# Sequence substitutions in a minibinder designed against a stage 0 sporulation protein A homolog

The target was the stage 0 sporulation protein A homolog from Eubacteriales, possibly a single domain of it.

Target sequence: MYNVALIDNDIKCLEYMSRLLEGNEHITSLTCFQQRDGYLEELQKGNIHIAFIRLGSPGLHGFSLAKATRKVSPVTRIVFLASADSHAVIAFEERASGYLVLPVKQKRLDEVVENIMKRDLWRRGGLPE

Starting binder sequence: LNFYLRLARAGLSEEQIAAIFRVGAALYQAMVKSTKSEGGSEEDVDIIDFLDLFEDFVERVIRRKRRGDDLDLEAYLRRFRQ

Computed backbone of the complex, before any changes:
Amino acid sequence: MYNVALIDNDIKCLEYMSRLLEGNEHITSLTCFQQRDGYLEELQKGNIHIAFIRLGSPGLHGFSLAKATRKVSPVTRIVFLASADSHAVIAFEERASGYLVLPVKQKRLDEVVENIMKRDLWRRGGLPE
Amino acid sequence: LNFYLRLARAGLSEEQIAAIFRVGAALYQAMVKSTKSEGGSEEDVDIIDFLDLFEDFVERVIRRKRRGDDLDLEAYLRRFRQ
């Protein structure tokens, strides 16, 4: 299944989102980062399948971090977290795999992971959509 | 950071270049709106994110122009209004 990174400098959001992500059966590993450099160092190991990146968190520069992610690891799927849905248009322009508005419910998170899974199966010539 | 010259050198018209900067302005205003919804002010807009987003957009426009692809700048503006 999926090795997941969660990047947000708000510790309360990290704790909240960690519980939801640990509740998803398709996630085998979760690593949390409060800072860009720790995340980018781990990303270079090539083991991160999905990165959840917080938008609007000072010092993270979430869209720039997404750009750096695609440069280092083009196969890593990016899901943005934000407190407002107005970022959805911007996230779409960055070709994100998902966009979640805080507070996130388990059902919405599970739907985003499932959509990533469906697209991965579709690329292998699997299931019709 | 001379976006105007890069666009002109790629063969875009003055009208197209003006439309591209209008897209940049719409992007910036979308970022202002997002920042304010999270309790910030316009001063808190992440300029690093804005510049990277706008540069990526300019690069996409130049690539499409060089391929001879049609460029629908109004479609980009409509996306920011949603």

All structures and effects on binding described here were predicted computationally, not measured.

1. The substitution D52A, in helix 3 of the binder, improved predicted binding. The aspartate had hydrogen-bonded to target S64 and lain against S64 and K67; alanine kept only the packing on S64. Elsewhere, binder E59 gained a salt bridge to target K67, while binder S34 and D49 each lost a hydrogen bond, to target S86 and S64 respectively. Removing one carboxylate from an acidic stretch may have eased charge crowding, and alanine also suits a helix. This variant became the incumbent.

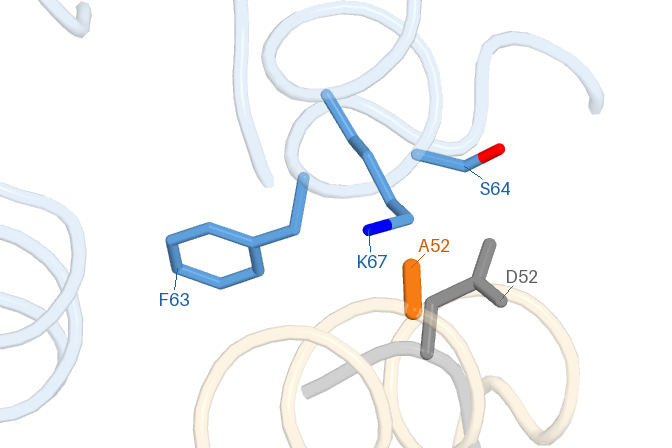
D52A beside target F63, S64 and K67, with the old side chain in gray, the new one in orange and target residues in blue. The close-ups each come from a single predicted structure, whose polar contacts are dashed; the text goes by what most predictions agree on, which may be fewer bonds.

2. Combining A30K in helix 2 with L53H in helix 3 greatly reduced predicted binding, and the binder could no longer be placed with confidence. A30 had made no consistent contact, whereas L53 had rested on target F63. A polar histidine may suit that ring less well than leucine, although the two effects were not separated.

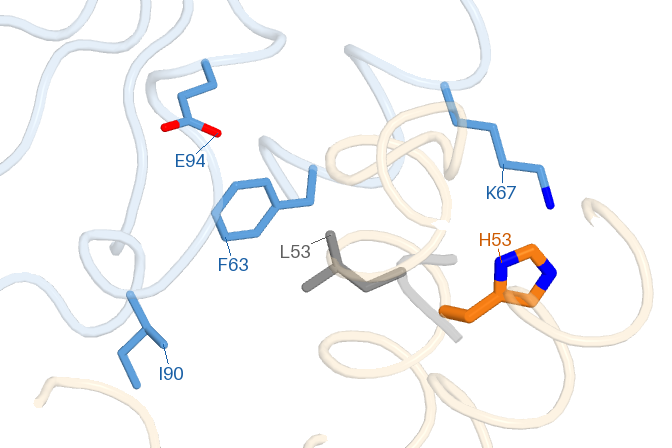
L53H with target F63, K67, I90 and E94.

3. With D46A and A52G, predicted binding was sharply reduced, leaving no reliable model of the complex. D46, in the loop before helix 3, had packed against and hydrogen-bonded to target H61, and A52 had touched target S64. Alanine cannot form that side-chain bond, and glycine tends to loosen a helix, so either change could have been responsible.

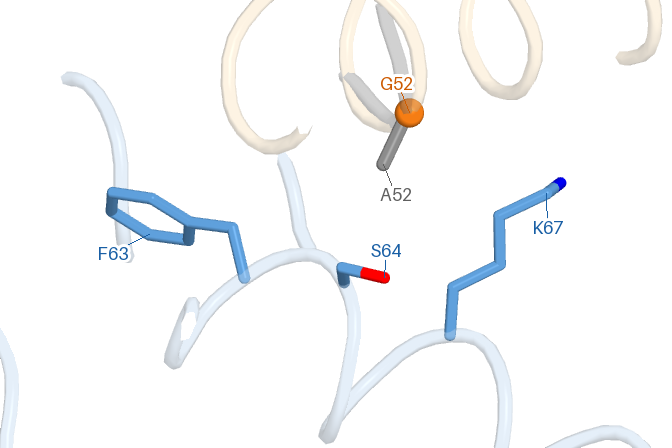
A52G overlaid on the earlier pose, near target F63, S64 and K67.

4. I48R, in helix 3, reduced predicted binding severely. The isoleucine had lain against H61, in a target loop, and with arginine the binding position became uncertain. A long, flexible cation is probably a poor replacement for a compact hydrophobic surface beside this histidine.

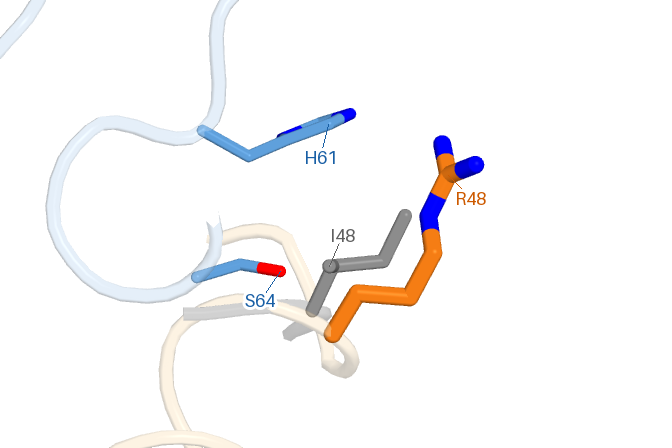
I48R overlaid on the earlier pose, beside target H61 and S64.

5. The next variant carried S37Q in helix 2 and L53E, and its predicted binding was much reduced, with no well-defined complex. S37 had only grazed target S86. L53E put a charge where leucine had met target F63, which seems the likelier cause, though it was not tested alone.

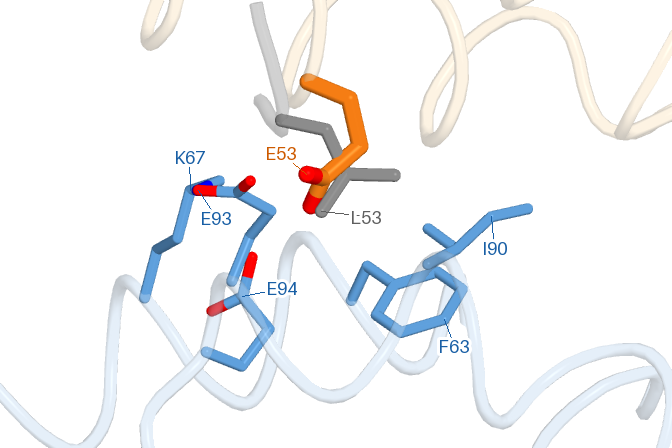
L53E with target F63, K67, I90, E93 and E94.

6. A30D together with R60L, in helix 3, produced a large reduction in predicted binding and an uncertain placement. Neither original residue had held a consistent contact with the target, so the contacts did not explain the result.

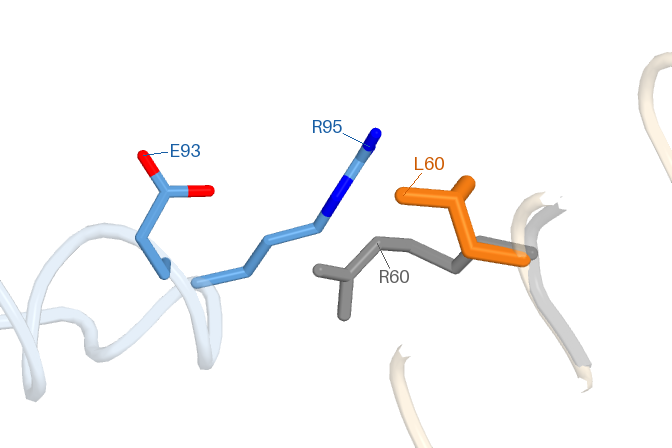
R60L overlaid on the earlier pose, near target E93 and R95.

7. S34E, in helix 2, strongly reduced predicted binding. The incumbent's serine had hydrogen-bonded to the backbone of target S86, and the glutamate variant found no dependable position. The larger side chain may not have fitted so close to the loop, and its charge may have been repelled by target D85.

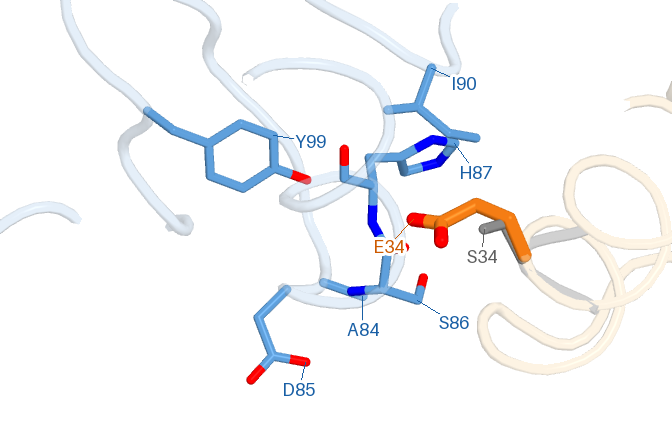
S34E with target A84, D85, S86 and H87.

8. When E38Q in helix 2 was paired with L53F, predicted binding was greatly reduced and the complex was poorly defined. E38 had hydrogen-bonded to target S83, a role glutamine could in principle fill. Phenylalanine preserved the hydrophobicity of L53 but may have been too bulky beside target F63. All three replacements of L53 had come with a second substitution, so the preference for leucine was only suggestive.

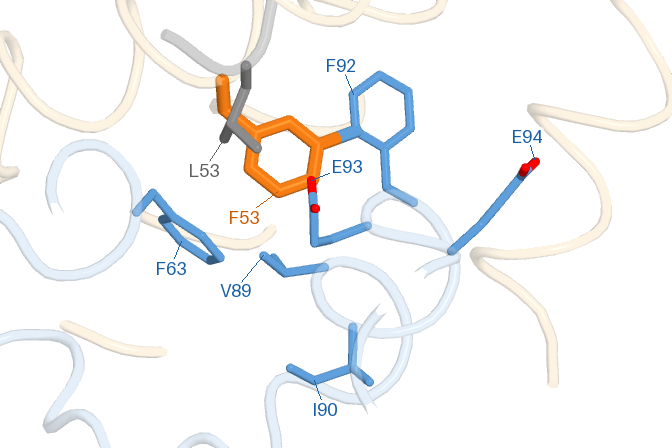
L53F with target F63, V89, I90, F92 and E93.

9. D49E, in helix 3, reduced predicted binding drastically, and no trustworthy arrangement emerged. The aspartate had packed against target H61 and F63 and hydrogen-bonded to the backbone of G62, F63 and S64, at the start of a target helix. Exposed backbone amides at such a site welcome a carboxylate. Since glutamate kept the charge, its extra methylene probably spoiled the geometry.

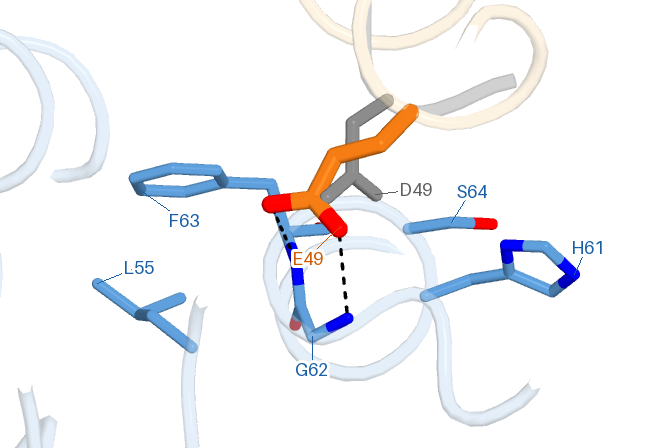
D49E with target H61, G62, F63 and S64.

10. D46Q likewise caused a steep reduction in predicted binding, with the binder's placement left in doubt. Glutamine can form hydrogen bonds, but it is neutral and longer than the aspartate that had engaged target H61. This single change suggested that a short acidic side chain mattered here, consistent with the variant containing D46A.

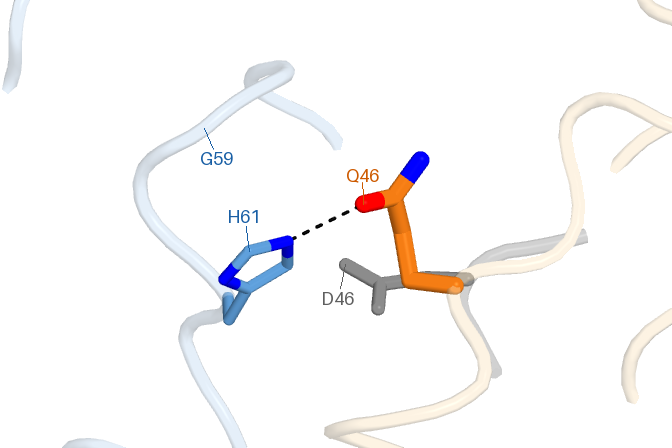
D46Q beside target G59 and H61.

11. The pairing of E38R with R79K, in helix 4, improved predicted binding. R38 traded the glutamate's hydrogen bond to target S83 for a salt bridge with target D85. K79 formed another with target E94, where arginine had merely brushed target F92. Binder S34 and S37 also came to lie against target D85, and binder L53 against target E93. Better charge matching was a plausible explanation, though neither substitution could be credited alone. Both passed into the new incumbent.

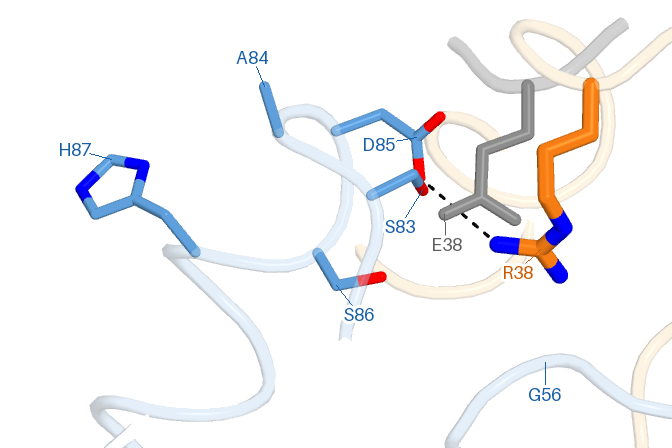
E38R with target G56, S83, D85 and S86.

12. R60Y with F80L, in helix 4, reduced predicted binding by a wide margin. R60 had by now acquired a hydrogen bond to the backbone of target F92 and a salt bridge with target E94, despite the nearby positive charge of target R95. Tyrosine lost both and simply lay against R95. F80 had packed on target F92, whereas leucine met target A91. Binder D56 gained a salt bridge to target R70, but binder V23, M31 and S34 lost their packing on target F92, V89 and D85 respectively. The arginine may have helped hold this side of the interface in place.

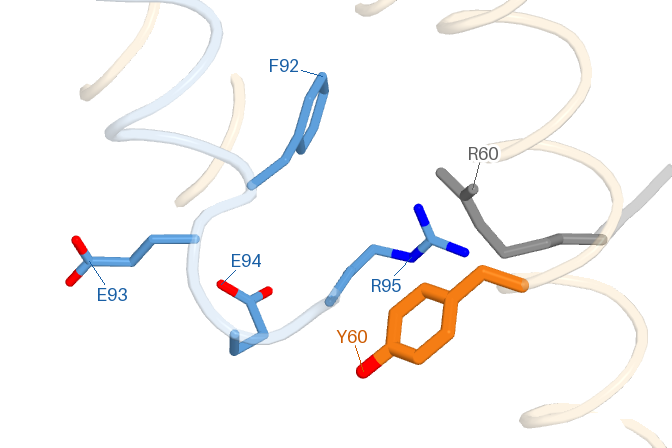
R60Y with target F92, E93, E94 and R95.

13. I48R was tested on the updated incumbent, and predicted binding was again heavily reduced, without a credible complex. The salt bridges gained in variant 11 apparently did not offset replacing the isoleucine against target H61.

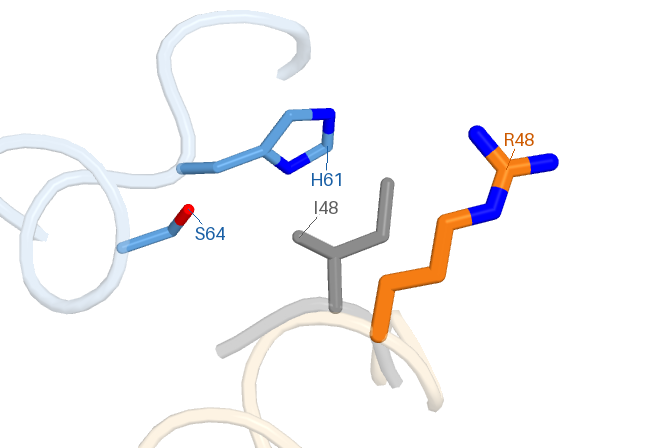
I48R superimposed on the earlier pose, with target H61 and S64.

14. With the reversion K79R and the substitution F80L, predicted binding was improved. R79 gave up the salt bridge to target E94 and only grazed A88 and E94, while L80 packed on target F92 as phenylalanine had. Binder R38 gained contact with target G56, and binder S34 ceased packing on target D85. Leucine may have fitted F92 more comfortably, but the contacts offered no clear cause. The result did suggest that the K79 salt bridge was dispensable and that R60Y had been the main liability in variant 12. This variant became the incumbent.

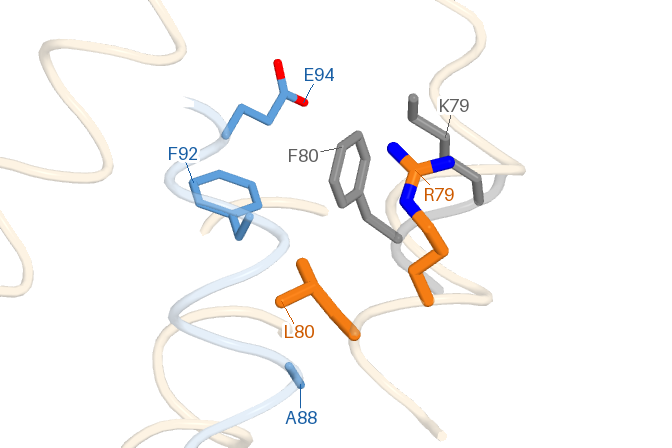
F80L and K79R near target A88, F92 and E94, with the old binder overlaid on the new pose.

15. A19G in helix 2, combined with I48R, greatly reduced predicted binding and left the binding position unresolved. A19 had no regular target contact, although glycine could have weakened its helix. Losing the isoleucine at target H61 had twice been sufficient for such a result.

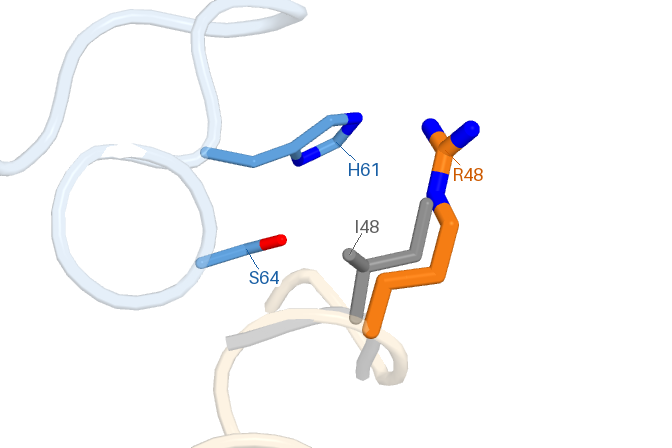
I48R shown on the earlier pose, next to target H61 and S64.

16. Predicted binding for the pair S34E and I48R was far below the incumbent's, and the complex was not reliably modelled. The changes removed the serine that bonded to target S86 and the isoleucine that lay on target H61. Each had been unfavorable alone, and there was no sign of compensation.

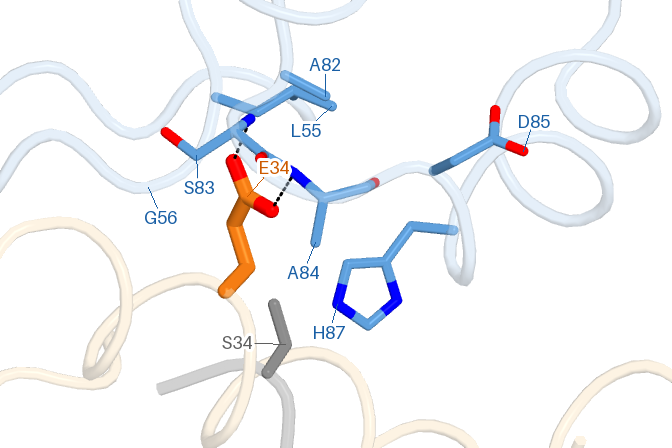
S34E with target G56, S83, A84, D85 and H87.

17. S37R with I48R also reduced predicted binding substantially, giving no firm placement. S37 had packed against and hydrogen-bonded to target D85. Arginine might have paired with that aspartate, but its effect could not be judged alongside the loss of I48 at target H61.

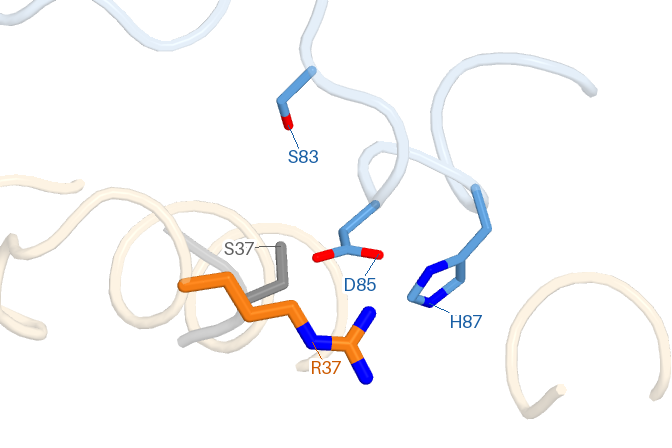
S37R with target S83, D85 and H87.

18. I48R alone, made on the current incumbent, brought a large reduction in predicted binding and another uncertain complex. Arginine had thus been disfavored beside target H61 in three different backgrounds.

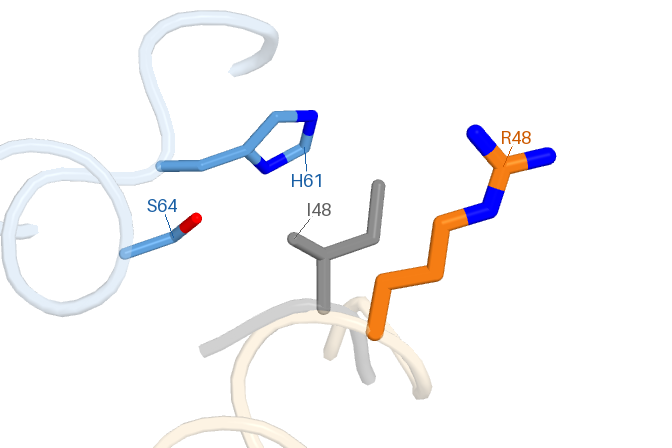
I48R placed on the earlier pose, with target H61 and S64.

Variant 14 was the best design overall. It differed from the start by D52A, E38R and F80L, its predicted binding was greatly improved, and its interface was modelled with confidence.

Final binder sequence: LNFYLRLARAGLSEEQIAAIFRVGAALYQAMVKSTKSRGGSEEDVDIIDFLALFEDFVERVIRRKRRGDDLDLEAYLRRLRQ

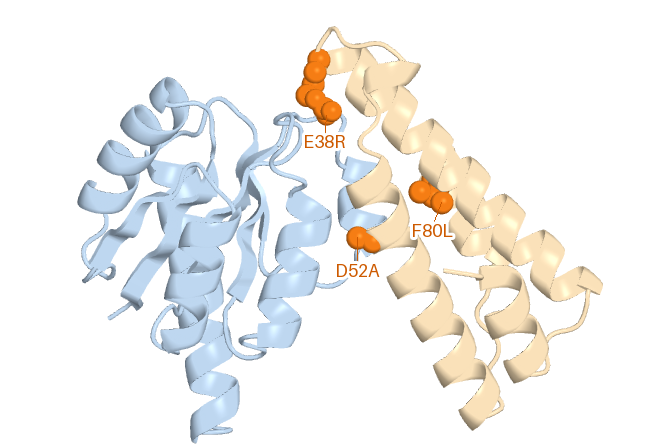
The final complex, with the target in pale blue, the binder in pale orange and side chains that differ from the start as orange spheres.

At target H61 to S64, the predictions favored short aspartates at binder positions 46 and 49, isoleucine at 48 and alanine at 52. Leucine at 53 lay against target F63, F92 and E93, and aspartate at 56 paired with target K67. Around target F92 they favored a hydrophobic surface, supplied by binder V23, L27, F57, Y76 and L80, with binder M31 on target V89; most of these positions were never varied. Binder R60 and Y76 made polar contacts with target E94. At the target's D85 and S86 loop, the favored arrangement had small serines at binder positions 34 and 37, with arginine at 38 reaching target G56.

The predictions most clearly disfavored I48R, D49E, D46Q and S34E, each of which greatly reduced predicted binding on its own. Replacing L53 or R60 also appeared unfavorable, although that evidence came only from paired substitutions.